Engineer: The target is the GrdX protein from an unclassified Aminobacterium.

Target sequence: MRILSNNPRVISAFSQAESIKGSASLVLEFARKYIHVGFVLFAHPLAGNARLCRNPYRSVVLDGPQNEVCARSVLWIDDAIERLSRGQFDSDIAKQDDYSFIDYDLLLSTIRLNIT

Starting antibody Fv: VH: DVQLQESGPSLVKPSQTLSLTCSVTGDSVGLRIWSWIRKFPGNRLEYMGYVFDEELIHYNPSLKSRISITRDTSKNQYYLDLNSVTTEDTATYYCANNNFDYWGQGTLVTVSA VL: DIVLTQSPATLSVTPGNSVSLSCRASQSIGGYLHWYQQKSHESPRLLIKAASTRASGIPSRFSGSGSGTDFTLSINSVETEDFGMYFCQQDYDENVTFGGGTKLEIK

In silico complex, binder last:
């Protein structure tokens, strides 16, 4: 299991989380590179919240690698990148802690729903 | 488990290219993000940049015209090339992983005529 | 670039006493602040990640606090093995920077 995140709350909570130094868009670009070397998304990166496109924090969970590129993961990551490219992140400093928690909470839910 | 080790010349003449190798064991170079950092005399640390692949690379803007970070996944190595060095490039050079929780032992490179 | 200013530059302490090291950022960096120890002839060692979380294997006498622009590393009951350099580092964006360091030395 790999976690890619720009969220300090996630980096703090998961020793294995790989810190991406930049925007939520950069997190998705690195996730796309991991998918093309055989990693598989646990879930669609924007699933579960209409506010996700505006959230400056992003965390993705990947499994693998496997030998073949996962077609579903390619479709999900390309869709997520496209959706983020159409909007602006909310830069309100007063909301940063809430956004960080929302991203973290969704990451926990994603992990729990996919652990067997 | 992950181990990194720098190798290369300890002495480089001004105007030449400084070339260093980082050898990685316990992880795959092609499946991670890898960094170079240097420490100048006087204890100043400078981040030099990272590489994932040919498209996802970042260089410190102060070095952008002189730096190249590349990799060879078949050898499980990544590389630093710093062009047109001056005595101000004398430093201990470290390779490190993306989270900076694994570092090489460092290699001192002196730039001197 | 985001400038990290560490103070004091040198801190002399008798073993057994407690100390606090300061790191101030030139702009808000949220919780993207990390602390490192470097002893003579050694590589940097990650102590605290994300302002307040101890890295694996780091003794509980080390703790971190702060957010935004003002950050503190605390060492409770300094031991002789703790003497050396301490650096803060931010990765708010790809232009990672380090502080100038604090030297912790025996009084």
């Amino acid at each position: 299991m790999r976690i890619l995140s720009n969220n300090p709350r996630v980096i703090s909570a998961f020793s294995q989380a790989e810190s991406i130094k930049g925007s939520a868009s950069l997190v998705l670009e690195f996730a796309r590179k991991y998918i093309h070397v055989g990693f598989v998304l646990f879930a669609h990166p924007l699933a579960g919240n209409a506010r996700l496109c505006r959230n400056p924090y992003r965390s993705v969970v990947l499994d693998g690698p496997q030998n073949e590129v996962c077609a579903r993961s390619v479709l999900w990551i390309d869709d997520a990148i496209e959706r983020l490219s159409r909007g602006q992140f909310d830069s309100d400093i007063a909301k940063q802690d809430d956004y960080s928690f929302i991203d973290y909470d969704l990451l926990l839910s994603t992990i729990r729903l996919n652990i067997t | 488990d992950v181990q990194l080790q720098e190798s290369g010349p300890s002495l480089v003449k001004p105007s030449q290219t400084l070339s260093l190798t980082c050898s990685v064991t316990g992880d795959s170079v092609g499946l991670r993000i890898w960094s170079w950092i240097r420490k100048f005399p006087g204890n100043r640390l400078e981040y030099m940049g990272y590489v994932f692949d040919e498209e996802l690379i970042h260089y410190n803007p102060s070095l952008k015209s002189r730096i190249s970070i590349t990799r060879d996944t078949s050898k499980n190595q990544y590389y630093l090339d710093l062009n047109s060095v001056t005595t101000e490039d004398t430093a201990t050079y470290y390779c490190a992983n993306n989270n900076f929780d694994y570092w090489g032992q460092g290699t001192l490179v002196t730039v001197s005529a | 670039d985001i400038v990290l200013t560490q103070s004091p530059a040198t801190l002399s302490v008798t073993p057994g006493n407690s100390v606090s090291l300061s790191c101030r950022a030139s702009q808000s960096i949220g919780g993207y602040l990390h602390w490192y120890q470097q002893k003579s002839h050694e590589s940097p060692r990650l102590l605290i990640k994300a302002a307040s979380t101890r890295a694996s294997g780091i003794p509980s006498r080390f703790s971190g606090s702060g957010s935004g622009t003002d950050f503190t590393l605390s060492i409770n009951s300094v031991e002789t093995e703790d003497f050396g350099m301490y650096f803060c580092q931010q990765d708010y964006d790809e232009n990672v920077t380090f502080g100038g360091g604090t030297k912790l030395e025996i009084k």

All structures and binding outcomes here are predicted, not measured.

What does N to E at position H:99 do?

Analyst: H: and L: mark the sequentially numbered heavy and light chains; unprefixed residues are the target's. H:N99, in CDR-H3, hydrogen-bonds to the backbone of A17 and S19. With glutamate, predicted binding is weaker. Only the S19 bond survives, and the new negative charge sits near E18, which probably repels it.

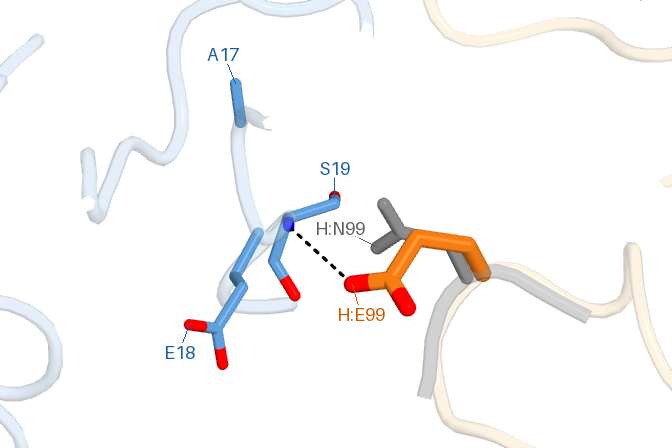
N to E at position H:99 beside target A17, E18 and S19, with the old side chain gray, the new orange and the target blue. In every panel, a dashed line is a polar contact in that particular model; the text counts only contacts that most of the models share.

Engineer: What about N to R at position H:99, with V to D at position L:96?

Analyst: H:N99 holds those backbone bonds, and L:V96 rests against K21. Computed binding goes down sharply. The arginine bonds to the backbone of I11, F14 and A17, and the aspartate pairs with K21, but H:N98 and L:D91 each lose a link to that lysine. The new contacts may displace better ones.

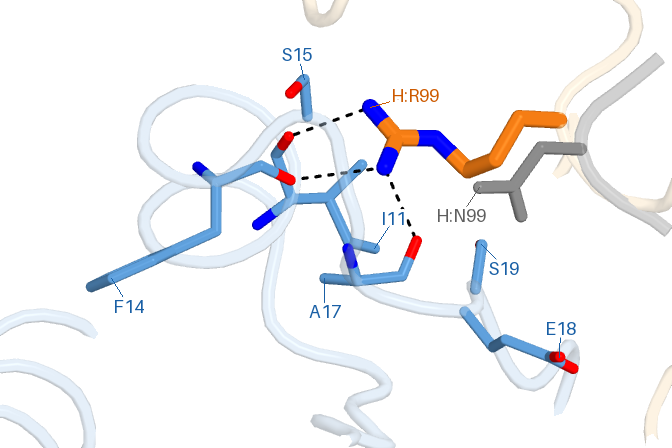
N to R at position H:99, with target I11, F14, S15, A17, E18 and S19.

Engineer: And D to L at position L:91, with Y to F at position L:92?

Analyst: In CDR-L3, L:D91 forms a salt bridge with K21, while L:Y92 grazes G22. The pair ranks about the same, so the baseline stays. Leucine still touches K21, but the bridge and L:E94's backbone bond disappear. Neither seems essential here.

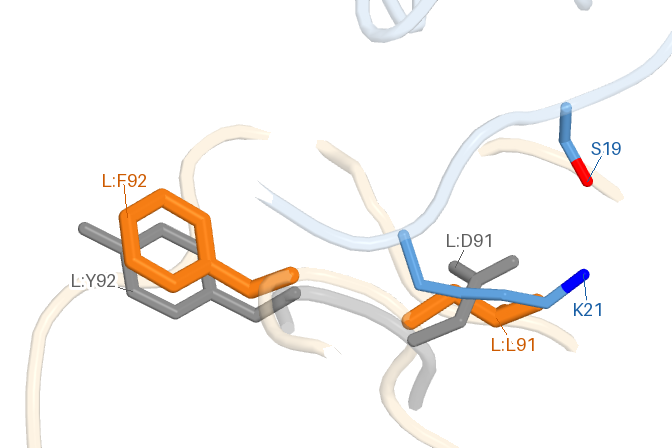
D to L at position L:91 and Y to F at position L:92, with target S19 and K21.

Engineer: How does N to Y at position H:99 fare?

Analyst: It replaces the amide bonded to A17 and S19, and is a far poorer predicted binder. No reliable pose emerges. All three replacements here are larger than asparagine, suggesting the site prefers a compact polar group.

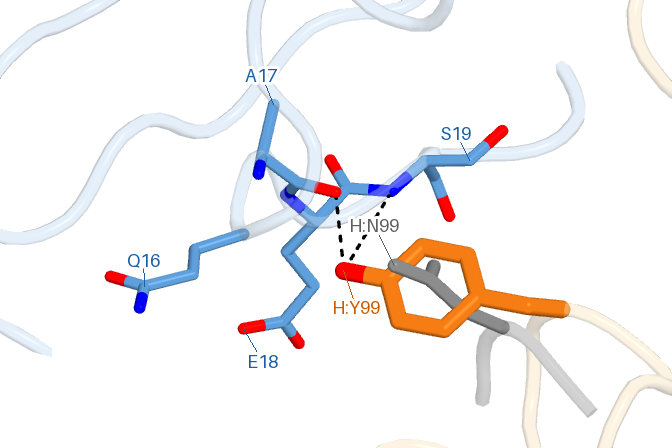
N to Y at position H:99, with target Q16, A17, E18 and S19.

Engineer: Next door, N to L at position H:98?

Analyst: H:N98 hydrogen-bonds to K21 and the S19 backbone. The predicted effect is strongly negative. Leucine merely leans on K21, and H:F52 loses F30. Although similar in size, its side chain cannot hydrogen-bond, which probably matters against this exposed loop.

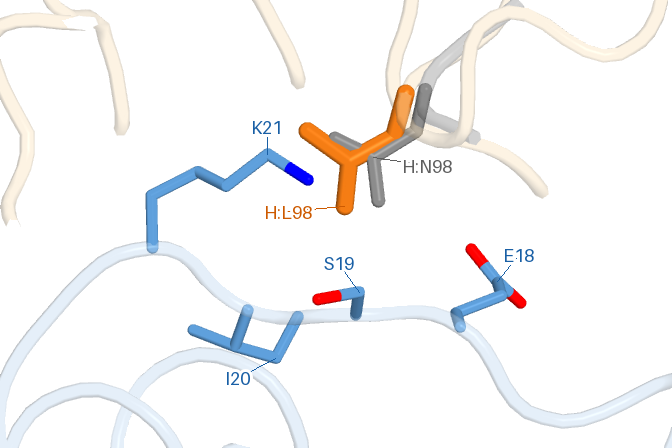
N to L at position H:98, with target E18, S19, I20 and K21.

Engineer: Take Y to E at position L:32, with E to D at position L:94.

Analyst: L:Y32 bonds to the N6 backbone and lies against N6, P8 and Y57. L:E94 touches L26 and shares a backbone bond with K21. Computed binding is essentially unchanged, and neither edit is kept. L:E32 retains only P8, while L:D94 brushes K21 and G22, so the lost contacts may be dispensable.

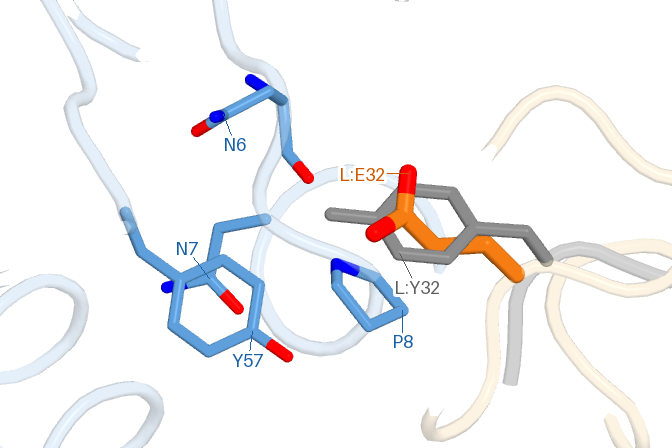
Y to E at position L:32, with target N6, N7, P8 and Y57.

Engineer: What of D to N at position H:53, with E to Y at position L:94?

Analyst: H:D53, in CDR-H2, forms a salt bridge with K33; L:E94 meets K21 and L26. This ranks far worse, with no dependable pose. Removing two acids near target lysines could be responsible, but their effects can't be separated.

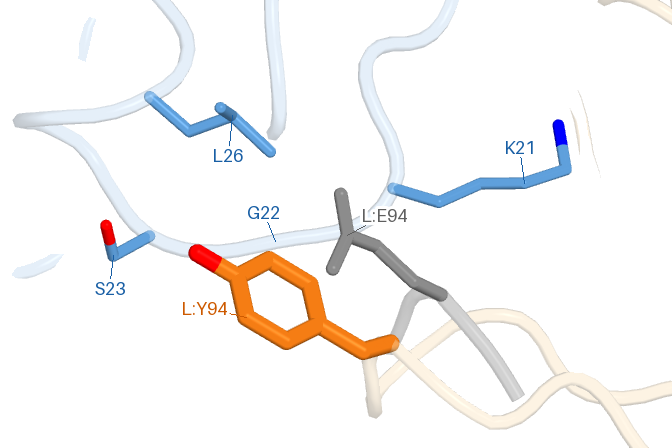
E to Y at position L:94, with target K21, G22, S23 and L26.

Engineer: And L to W at position H:56?

Analyst: H:L56 nestles against F30 and K33 on a target helix. Predicted binding is much weaker, and the placement becomes uncertain. Tryptophan is also hydrophobic, so its bulk is the likelier problem.

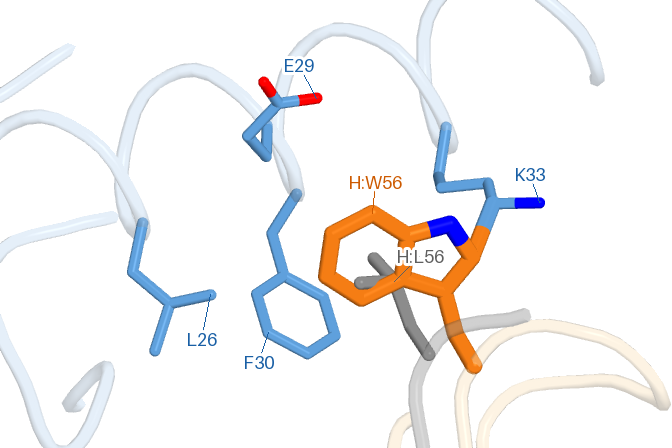
L to W at position H:56, with target L26, E29, F30 and K33.

Engineer: Suppose we take E to M at position H:55 and K to S at position L:49.

Analyst: H:E55 makes a second salt bridge to K33, and framework residue L:K49 bonds to the I11 backbone. Computed binding drops steeply, leaving no trustworthy pose. Methionine lacks the charge and serine probably the reach; either could matter.

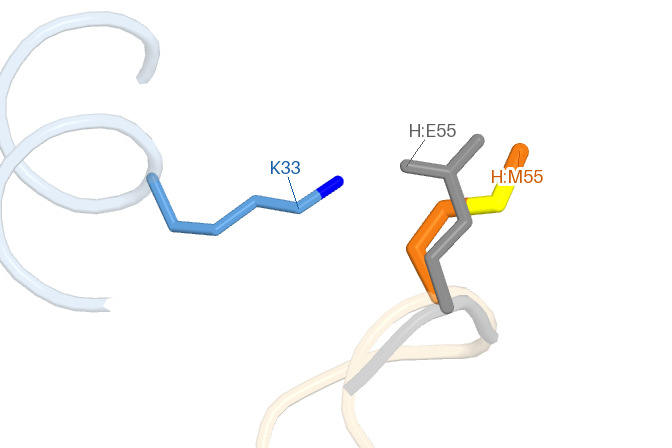
E to M at position H:55, overlaid on the earlier design's pose, with target K33.

Engineer: How about Y to I at position H:50, with N to Y at position H:98?

Analyst: H:Y50 rests on F30, and H:N98 bonds to S19 and K21. Together they give a much poorer predicted binder. The new tyrosine reaches I20, K21 and F30 and bonds to the K21 backbone, but the S19 bond goes, and both H:I50 and H:F52 lack F30 contact. Added packing apparently can't replace the original arrangement.

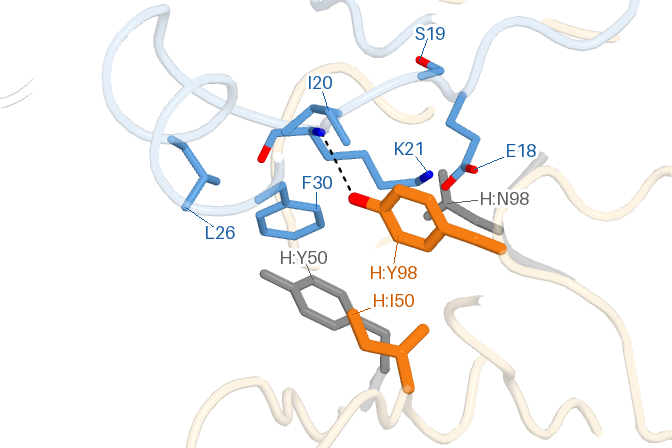
N to Y at position H:98 and Y to I at position H:50, with target E18, S19, I20, K21, L26 and F30.

Engineer: What happens with E to L at position L:94?

Analyst: The glutamate touches L26 and bonds to the K21 backbone. The predicted effect is negative. Leucine keeps L26, but that bond and L:D91's salt bridge vanish. Both were lost without cost in an earlier step, so the missing acid may matter more, consistent with aspartate being tolerated.

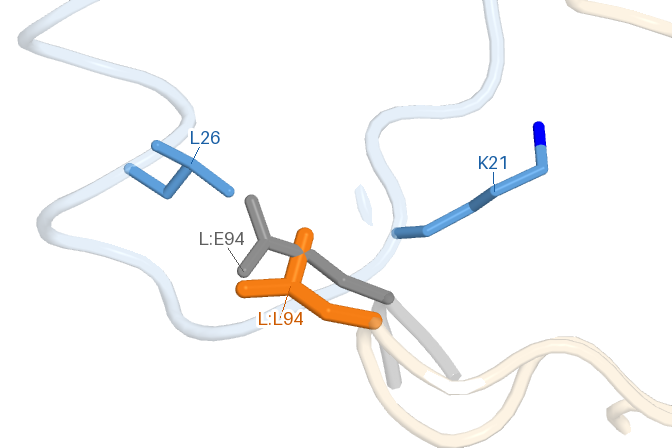
E to L at position L:94, with target K21 and L26.

Engineer: And Y to L at position L:92?

Analyst: The tyrosine only skims G22. Predicted binding is stronger, and this becomes the baseline. Leucine skims G22 just the same, so contacts don't explain the gain.

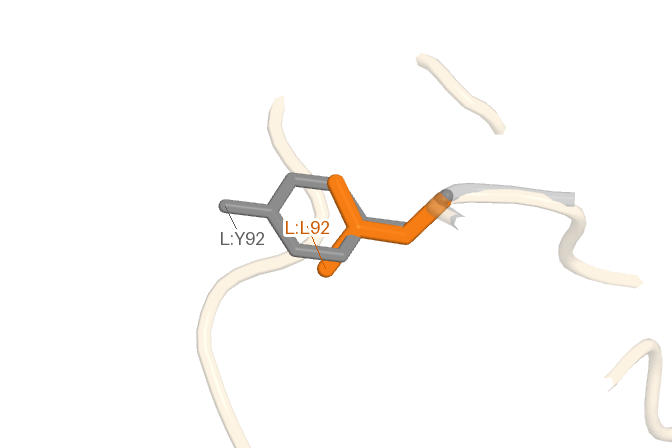
Y to L at position L:92, with no target residue near enough to draw.

Engineer: What does F to N at position H:52 do?

Analyst: H:F52 lies against F30, K33 and Y34. The variant ranks far worse. Asparagine keeps F30 and hydrogen-bonds to Y34, but loses K33, while H:L31 leaves V37. One polar bond seems a poor substitute for a ring covering this aromatic patch.

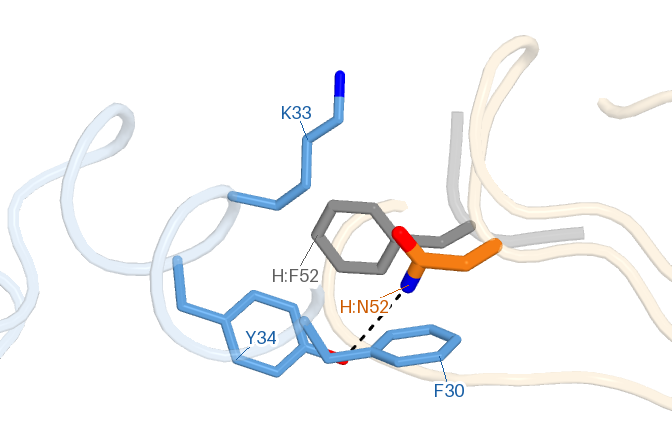
F to N at position H:52, with target F30, K33 and Y34.

Engineer: Consider L to H at position H:31, with I to L at position H:57.

Analyst: H:L31, in CDR-H1, touches V37 and bonds through its backbone to R2; H:I57 has no consistent target contact. Computed binding goes up, and both edits join the baseline. Histidine keeps those contacts and adds F39 and P65, while H:L57 stays clear. H:I33 gains a backbone bond to E18 as H:R32 loses its salt bridge there. The ring's wider packing plausibly helps, though neither edit is tested alone.

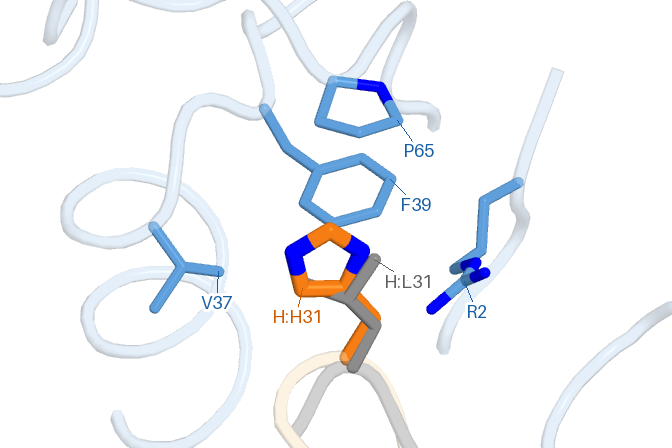
L to H at position H:31, with target R2, V37, F39 and P65.

Engineer: And D to S at position H:53, with V to I at position L:96?

Analyst: H:D53 pairs with K33, and L:V96 touches K21. The predicted effect is heavily negative, with no convincing pose. Both steps removing this acid fare badly, hinting that its charge matters, but each includes another edit.

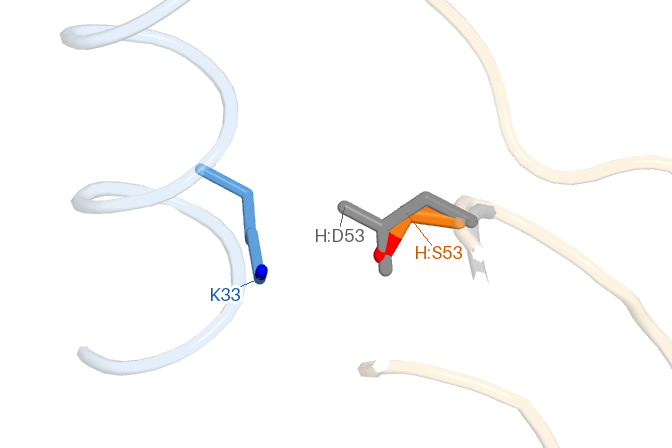
D to S at position H:53, overlaid on the earlier design's pose, with target K33.

Engineer: What about F to K at position H:52, with L to Y at position H:56?

Analyst: Both original residues contact F30 and K33, and H:F52 also meets Y34. Predicted binding is far weaker, and the pose is unresolved. Lysine may repel K33 besides sacrificing the ring, and tyrosine may crowd the helix as tryptophan seemed to.

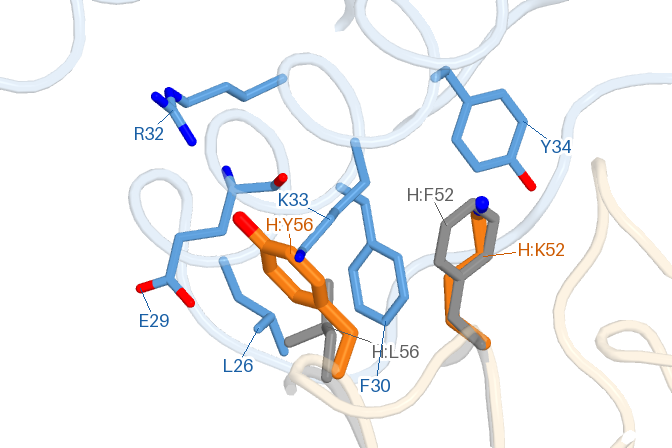
L to Y at position H:56 and F to K at position H:52, overlaid on the earlier design's pose, with target L26, E29, F30, R32, K33 and Y34.

Engineer: And L to I at position L:92?

Analyst: L:L92 lightly brushes K21 and G22. Computed binding holds about level, so leucine stays. Isoleucine makes the same faint contacts, suggesting either branched shape fits.

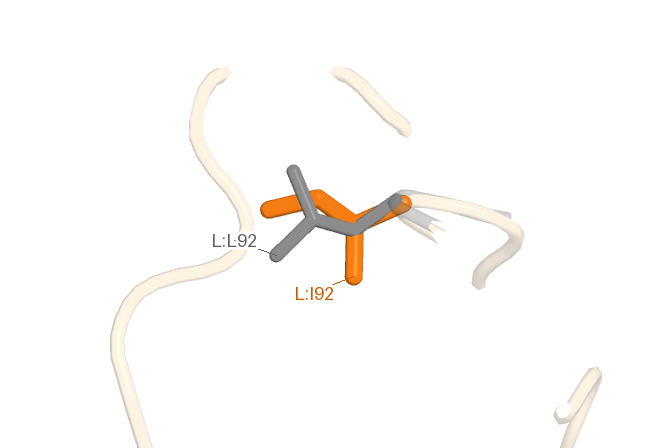
L to I at position L:92, with no target residue near enough to draw.

Engineer: Which design comes out best?

Analyst: The one carrying L:L92, H:H31 and H:L57. It ranks far better than the start, with a confidently predicted interface.

Its sequences: VH: DVQLQESGPSLVKPSQTLSLTCSVTGDSVGHRIWSWIRKFPGNRLEYMGYVFDEELLHYNPSLKSRISITRDTSKNQYYLDLNSVTTEDTATYYCANNNFDYWGQGTLVTVSA VL: DIVLTQSPATLSVTPGNSVSLSCRASQSIGGYLHWYQQKSHESPRLLIKAASTRASGIPSRFSGSGSGTDFTLSINSVETEDFGMYFCQQDLDENVTFGGGTKLEIK

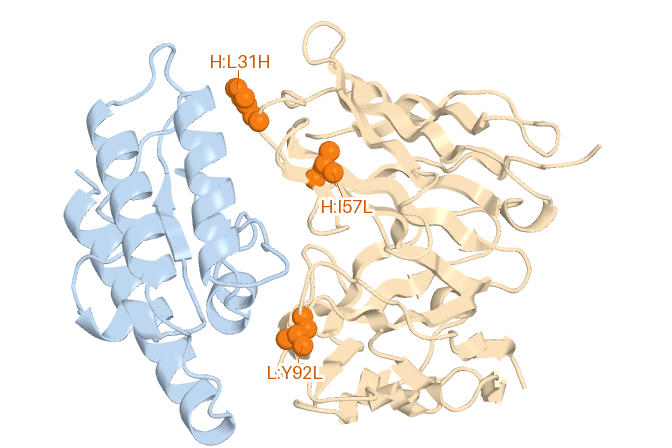
The final complex, target pale blue and binder pale orange, with changed side chains as orange spheres.

Engineer: So what does this target want?

Analyst: Against the helix bearing F30, K33 and Y34, the predictions favor an aromatic ring at H:52 and a modest hydrophobic side chain at H:56. They also lean toward keeping H:Y50 and the acids at H:53 and H:55, though only paired edits test those.

Along the A17 to K21 loop, they favor small hydrogen-bonding asparagines at H:98 and H:99, with an acid at L:94. At the edges, they prefer leucine or isoleucine at L:92, and histidine at H:31, alongside H:L57, to reach V37, F39 and P65.

They disfavor bulk at H:56 or H:99, negative charge at H:99 beside E18, a hydrophobic H:98, and giving up the ring at H:52.